# Side-chain replacements in a minibinder against a DUF4440 domain-containing protein

The target was a bacterial DUF4440 domain-containing protein.

Target sequence: MKNKILFFLLFWLLLGNAFAQKAKTDTAGTAAILQVLNKQVQAWNQGDITSFMAGYWNSPDLVFVSGTTSTKGWQPTLERYQKTYSSRAKMGTLKFSNLQVSALAKDSAIVLGNWALTRANDHPHGEFTLKFRKFKNGWQIVRDQTTQY

Starting minibinder sequence: DDDDDDLRAFRAFLRLLIAYLQGRAPGSPEETRRELREKFADLEENARYLLDEYFSADELEAVRRLINQ

Computed backbone of the complex, before any changes:
Amino acid sequence: MKNKILFFLLFWLLLGNAFAQKAKTDTAGTAAILQVLNKQVQAWNQGDITSFMAGYWNSPDLVFVSGTTSTKGWQPTLERYQKTYSSRAKMGTLKFSNLQVSALAKDSAIVLGNWALTRANDHPHGEFTLKFRKFKNGWQIVRDQTTQY
Amino acid sequence: DDDDDDLRAFRAFLRLLIAYLQGRAPGSPEETRRELREKFADLEENARYLLDEYFSADELEAVRRLINQ
């Protein structure tokens, strides 16, 4: 009996660590989030900021922060992107890299990554921290903290 | 300044947390949980607004449970 209890406790400890690793990576959720980001890159590289914005939660409660400026709401965030990237030349070619996804729950995740624009005369780049939530219609960005290097 | 330092600390915590959850953290799991606890305590004291902006109360409790295993 004591050996069975000790073996049971050791099994639970090993199972707990395995559960923690499995629970932190929902493979289907991670793939869906990466597809949202991939669609954003595709839309950007076609010059389509409105389709790029489809990755963001279409809500007045969306939060976008870049530098010291915070923008609240989907529509104001769209307008900020349109003003900042007012031409195809300013948009450049977008690439994301070093993406790290942590699903904290079935319906929430945090994403770290790097962004870069290739343009004729410069190479703006930096990092972002994203909060994702899963809604009925899929995963969407609810908070974006972006830093330019 | 202080906000830039807070964001840097928050991102360092997130990188280590994600690496831990994916089984990629350097060192033993216990050493990593200790580092996560230290970073999390610093954020709770000095940058709680970032924790609250990115985590729900339930998510924060899940993080606490995970790093205190």

All structures and binding outcomes described here were predicted by a computational model, and none was measured.

(1) The first mutant changed Gln22 to Met in helix 1 of the binder, where the glutamine had hydrogen bonded to the backbone of target Val101. It was predicted to bind less avidly than the starting design, which remained the current lead. The binder shifted, Met22 settled against target Trp12, and binder Arg15 lost its salt bridge to target Glu127. Methionine has no side-chain amide, so the replacement probably removed a polar anchor that positioned the helix.

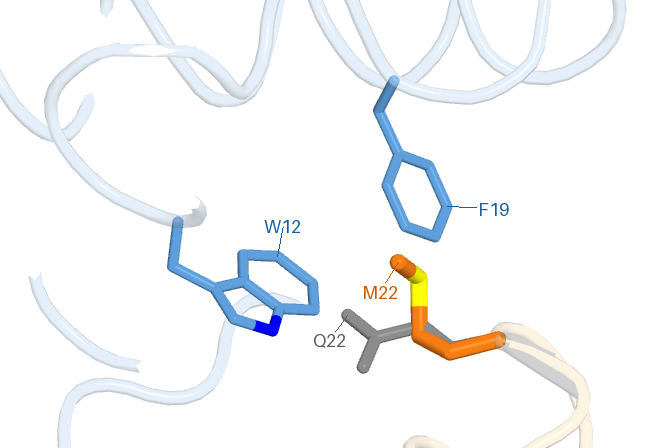
Gln22 to Met with target Trp12 and Phe19, the old binder overlaid on the new pose, with the old side chain in gray, the new one in orange and target residues in blue. The close-ups each come from a single predicted structure, whose polar contacts are dashed; only those that persist from model to model count as bonds in the text.

(2) In helix 4, Glu59 to Ala shortened a side chain that had touched target Leu104, hydrogen bonded to Ser108 and formed a salt bridge with Lys131. The replacement had essentially no effect on predicted binding. Ala59 made no persistent contact, and the backbone hydrogen bond from binder Tyr54 to target Lys131 also disappeared. The glutamate's interactions apparently contributed little net benefit.

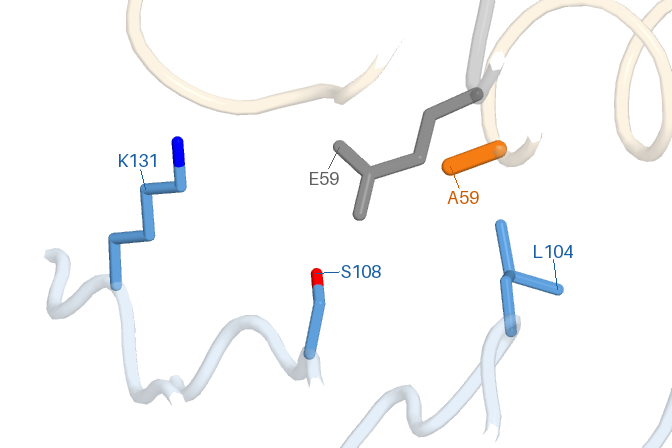
Glu59 to Ala, shown with target Leu104, Ser108 and Lys131.

(3) Ala19 to Val enlarged a helix 1 residue that had no stable contact with the target. Against the current lead, modelled binding was far weaker. Val19 only grazed target Gln100, but binder Arg11 changed hydrogen-bond partners and binder Arg15 lost its salt bridge. Valine's branched side chain suits helices less well than alanine, which may have mattered, although the contacts did not explain so large a loss.

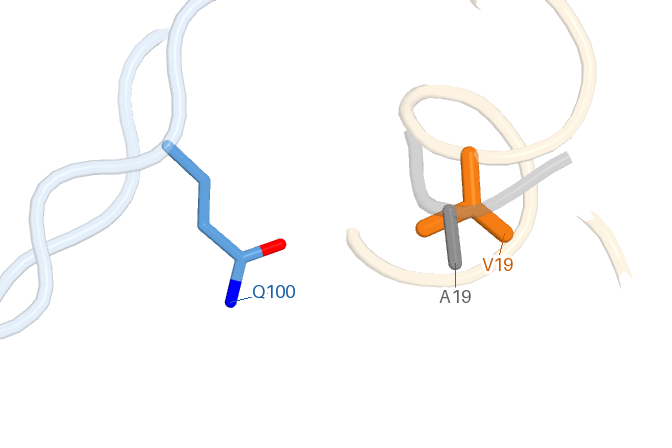
Ala19 to Val beside target Gln100.

(4) The next mutant carried Glu53 to His in helix 3, where the glutamate had lain against target Arg143 and formed a salt bridge with it. It was expected to bind far less avidly than the current lead. His53 touched target Val63 and Arg143, and its backbone hydrogen bonded to the latter, but the salt bridge was gone. Binder Leu14 and Tyr54 both lost contact with target Ile110, suggesting that the bulky ring disturbed the nearby hydrophobic packing.

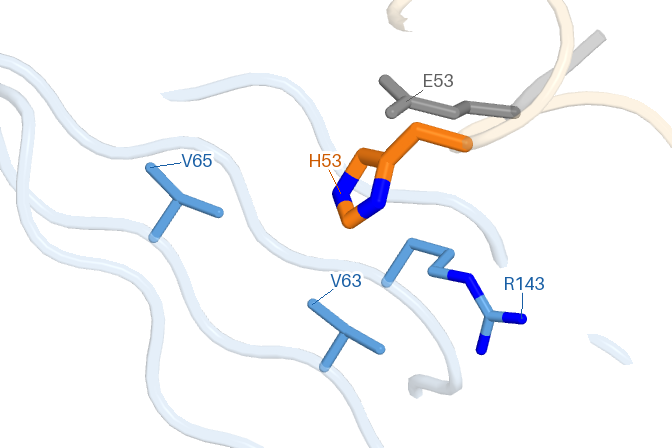
Glu53 to His with target Val63, Val65 and Arg143.

(5) Arg15 to Leu replaced a helix 1 residue that had rested on target Leu112 and formed a salt bridge with Glu127. The computed effect on binding was unfavorable. Leu15 contacted target Gln100 and Leu112, while the binder moved and its Ile18 left target Leu112 and gained Val101. The new hydrophobic contact may have come at the cost of a well-seated helix.

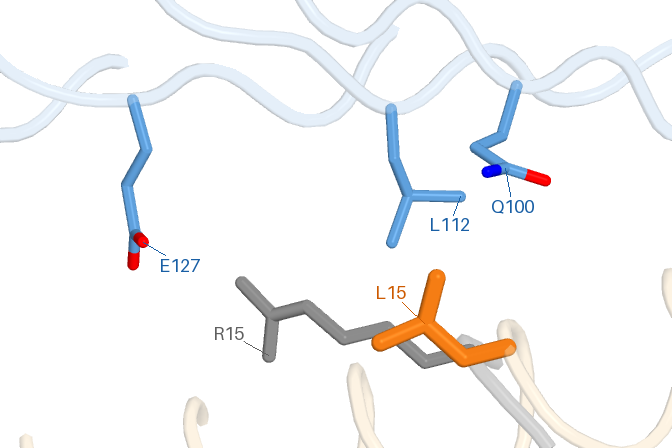
Arg15 to Leu with target Gln100, Leu112 and Glu127.

(6) Arg15 to Lys kept the positive charge at the same position, where arginine had engaged target Leu112 and Glu127. Relative to the current lead, this mutant was predicted to bind far more weakly. Lys15 still touched Leu112 but formed no salt bridge, and binder Arg11 lost its hydrogen bonds to target Gln145 and Thr147 without gaining others. Lysine probably brought a charge to the interface without securing a partner for it.

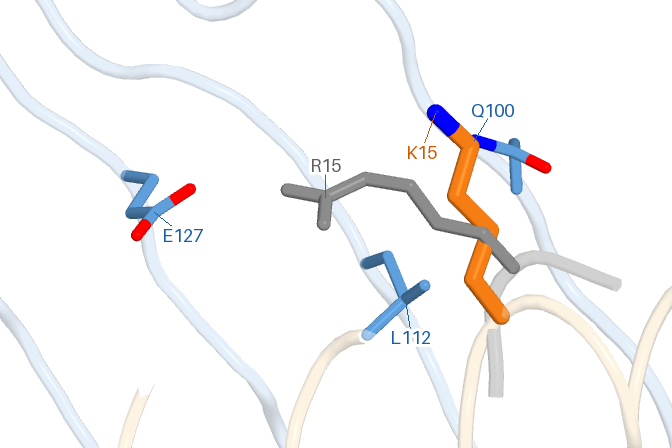
Arg15 to Lys with target Gln100, Leu112 and Glu127.

(7) Glu53 to Asp shortened the acidic helix 3 side chain that had paired with target Arg143. The mutant was predicted to bind more avidly and became the current lead. Asp53 retained both the packing and the salt bridge, and added a hydrogen bond from its own backbone to Arg143. The shorter side chain plausibly let the main chain approach the arginine while preserving the charge pair.

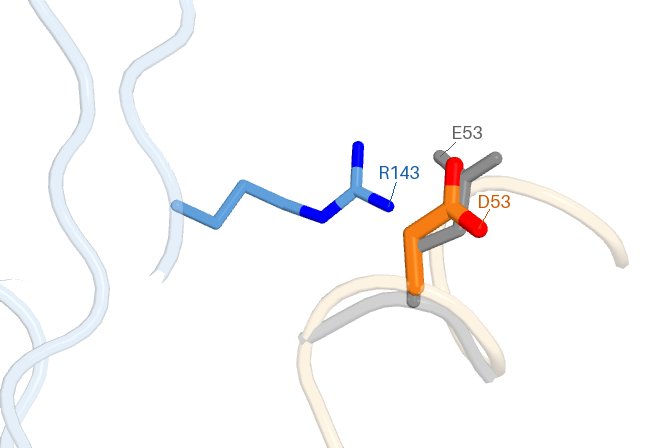
Glu53 to Asp beside target Arg143.

(8) With Asp53 carried forward, Arg15 to Ser removed the long helix 1 side chain that had reached target Leu112 and Glu127. The predicted effect was favorable, and this mutant became the current lead. Ser15 hydrogen bonded to target Gln100. Binder Arg11 exchanged its bonds to target Gln145 and Thr147 for bonds to the backbone of Gly113 and Phe128, and came to lie on Leu112. A small polar residue may have made room for Arg11 while finding a partner of its own, a combination that neither leucine nor lysine offered.

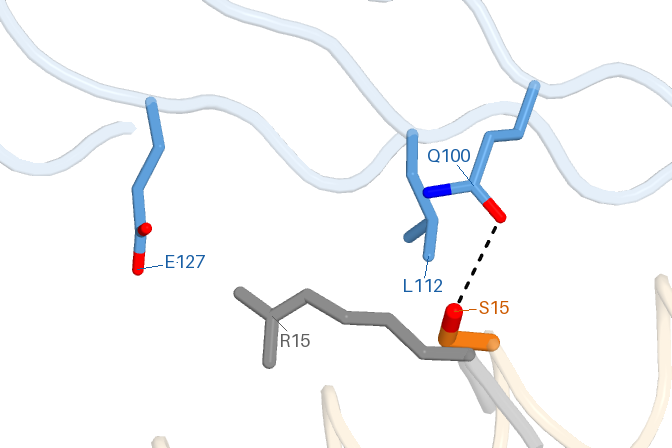
Arg15 to Ser with target Gln100, Leu112 and Glu127.

(9) In the design bearing Ser15 and Asp53, Ile18 to Val trimmed a helix 1 residue nestled among target Gln100, Ser102, Ile110 and Leu112. Compared with the current lead, computed binding was far weaker. Val18 no longer reached Gln100 but kept the other contacts. Binder Leu14 lost target Ile110, and binder Arg11 lost hydrogen bonds to target Gly113 and Thr129. The full bulk of isoleucine seemed necessary to seat the helix on the target's strands.

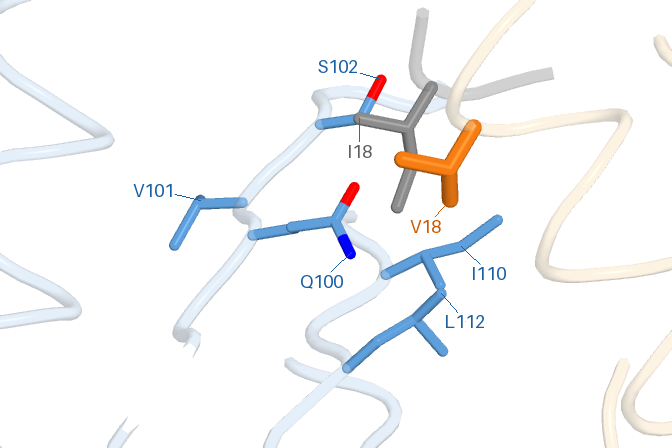
Ile18 to Val with target Gln100, Val101, Ser102, Ile110 and Leu112.

(10) Glu59 to Met placed a nonpolar side chain at the helix 4 site that had engaged target Leu104, Ser108 and Lys131. This mutant was expected to bind less avidly than the current lead. Met59 kept only the Leu104 contact, and binder Ile18 lost target Ile110. Because alanine had been tolerated here in the starting design, the penalty more likely arose from accommodating methionine than from losing the charge.

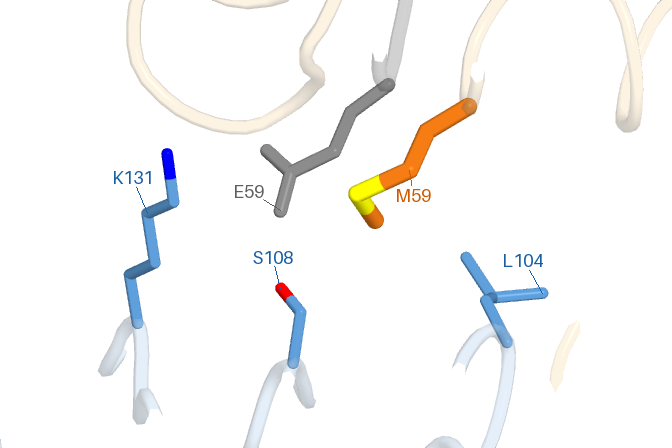
Glu59 to Met with target Leu104, Ser108 and Lys131.

(11) Arg8 to Ala removed a charge early in helix 1, where the arginine had formed no lasting contact with the target. Predicted binding was essentially unaffected, and the current lead was retained. Ala8 likewise had no steady partner, which suggested that this side chain played little part in the interface.

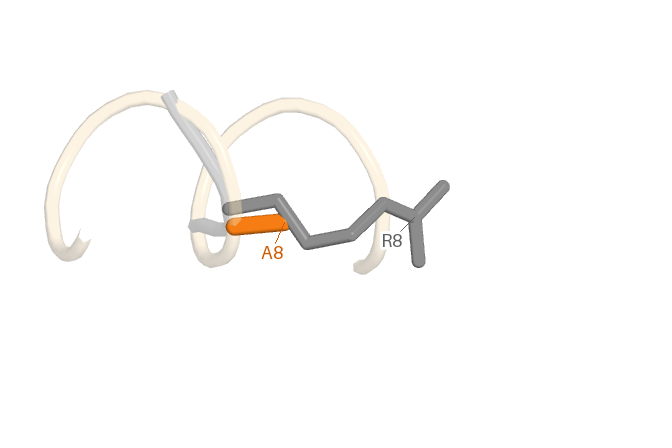
Arg8 to Ala, with no target residue near enough to be drawn.

(12) Asp53 to Ser neutralized the helix 3 residue that had formed a salt bridge with target Arg143. In the model, mutant and current lead bound about equally, so Asp53 stayed. Ser53 lay against Arg143, as now did binder Tyr54, and binder Phe55 reached target Ile110. This packing may have offset the lost salt bridge. Taken with the histidine and aspartate results, the outcome suggested that compactness mattered more here than charge.

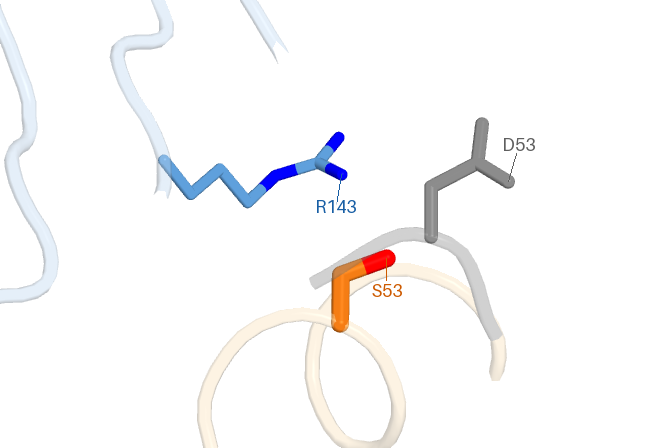
Asp53 to Ser beside target Arg143.

(13) Leu14 to Gln introduced an amide in helix 1, where leucine had contacted target Ile110 and Leu112. Its predicted avidity for the target fell far below that of the current lead. Gln14 merely brushed target Thr129, the binder shifted, and its Arg11 lost packing against target Leu112 and Glu127 along with the bond to Gly113. A polar group was probably a poor match for this hydrophobic patch.

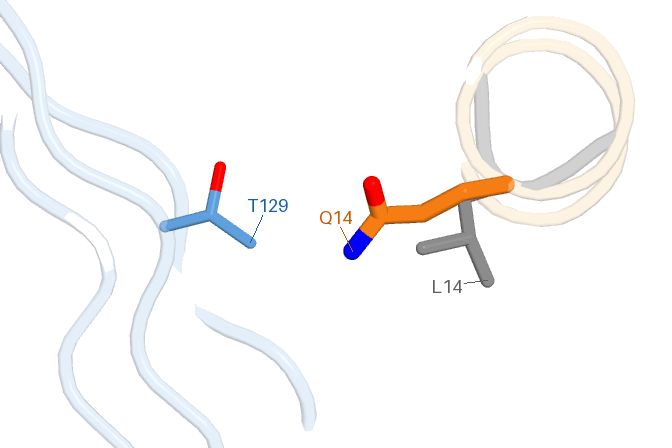
Leu14 to Gln with target Thr129, the old binder overlaid on the new pose.

(14) Glu45 to Lys reversed a charge in helix 2, at a position without a regular partner on the target. The replacement had no appreciable effect on computed binding and was not kept. Lys45 made no stable contact either. Binder Asp53 lost its salt bridge to target Arg143, a further indication that this pairing was dispensable.

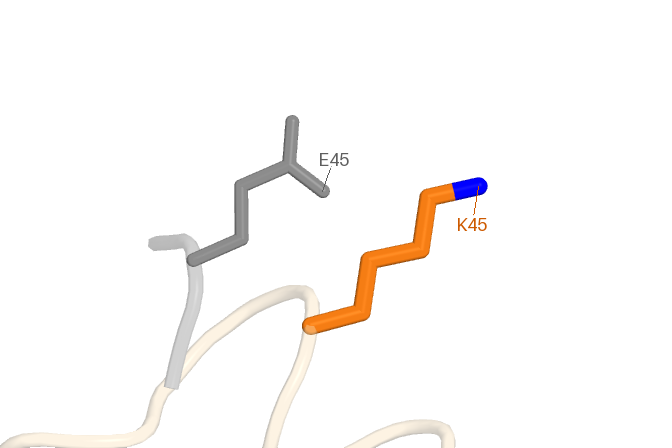
Glu45 to Lys, with no target residue near enough to be drawn.

(15) Arg11 to Met replaced a helix 1 residue that had lain against target Leu112 and Glu127, formed a salt bridge with Glu127, and hydrogen bonded to Thr129 and the backbone of Gly113 and Phe128. Predicted binding was far weaker than for the current lead. The mutant could not be placed reliably on the target, so its contacts remained unknown. Methionine offers length without charge or side-chain hydrogen-bond donors, and presumably could not sustain the polar network.

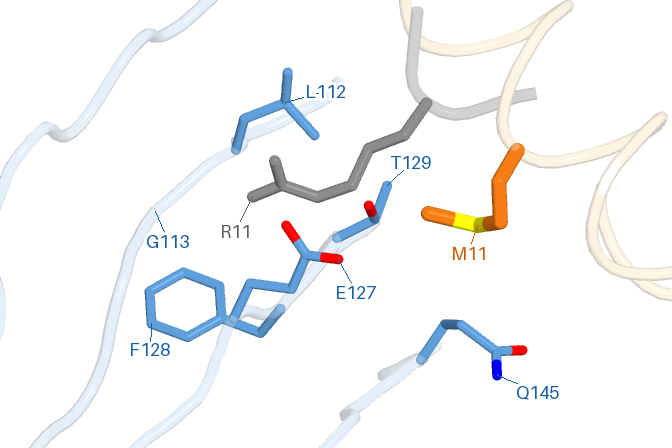
Arg11 to Met with target Leu112, Gly113, Glu127, Phe128, Thr129 and Gln145.

(16) Leu14 to Lys put a positive charge at the helix 1 position that had covered target Ile110 and Leu112. The mutant was expected to bind far less avidly than the current lead. Lys14 found no steady partner, the pose changed, and binder Arg11 again lost its packing and its bond to target Gly113. Together with the glutamine result, this implied that the patch required a nonpolar side chain.

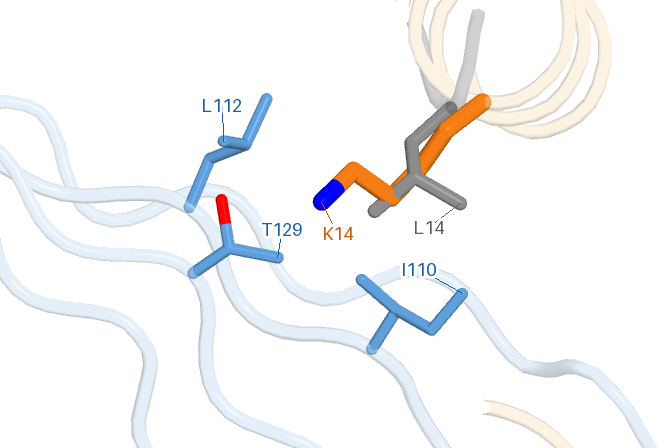
Leu14 to Lys with target Ile110, Leu112 and Thr129.

(17) Gln22 to Asn shortened the helix 1 amide that had hydrogen bonded to the backbone of target Val101. The modelled effect on binding was favorable, and the mutant became the current lead. Asn22 preserved the hydrogen bond, and binder Leu21 gained contact with target Ser102. Unlike methionine, asparagine kept the polar anchor, and its shorter reach may have drawn this end of the helix closer.

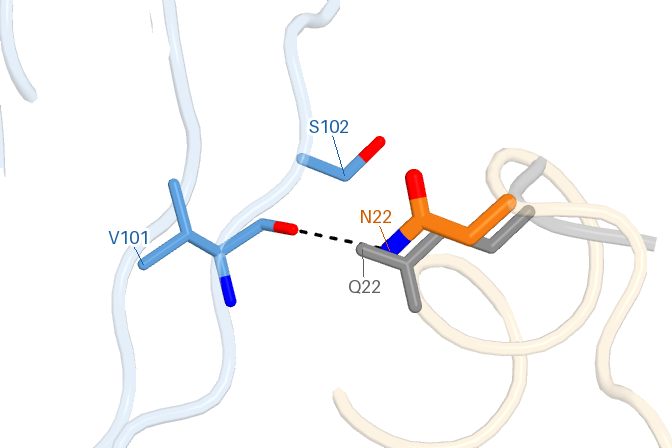
Gln22 to Asn with target Val101 and Ser102.

The best design overall combined Arg15 to Ser, Gln22 to Asn and Glu53 to Asp. It was predicted to bind far better than the starting design, and its interface was modelled with confidence.

Final minibinder sequence: DDDDDDLRAFRAFLSLLIAYLNGRAPGSPEETRRELREKFADLEENARYLLDDYFSADELEAVRRLINQ

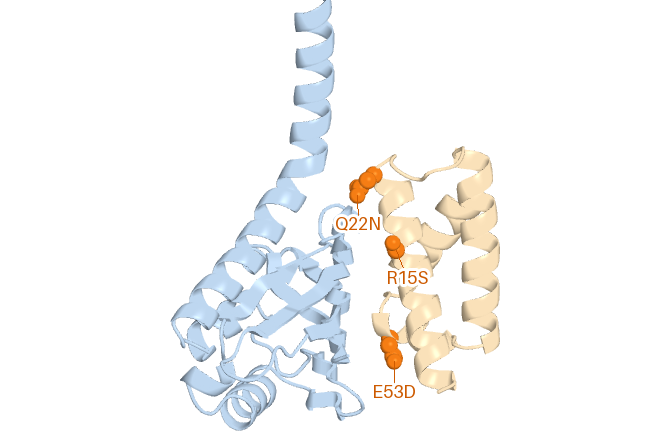
The final complex, with the target in pale blue, the binder in pale orange and the side chains that differ from the start as orange spheres.

The predictions favored a binder that laid helix 1 across the target's strands, with positions 11, 14 and 18 carrying the interface. Position 11 called for arginine, which paired with target Glu127 and hydrogen bonded to Gly113, Phe128 and Thr129. Positions 14 and 18 called for hydrophobic side chains of sufficient bulk, here leucine and isoleucine, over target Ile110 and Leu112. Short polar residues were preferred around this core: serine at 15 for target Gln100, and asparagine at 22 for the backbone of target Val101.

Binder Tyr54 and Phe55 extended the interface, the former around target Ile110, Lys131 and Arg143 and the latter on Leu104, although neither was varied. Position 53 suited a compact residue such as aspartate or serine, position 59 accepted glutamate or alanine, and positions 8 and 45 tolerated the replacements tried. The predictions argued against removing Arg11, making position 14 polar or charged, and shortening Ile18. They also disfavored leucine or lysine at 15, valine at 19, histidine at 53, and methionine at 22 or 59.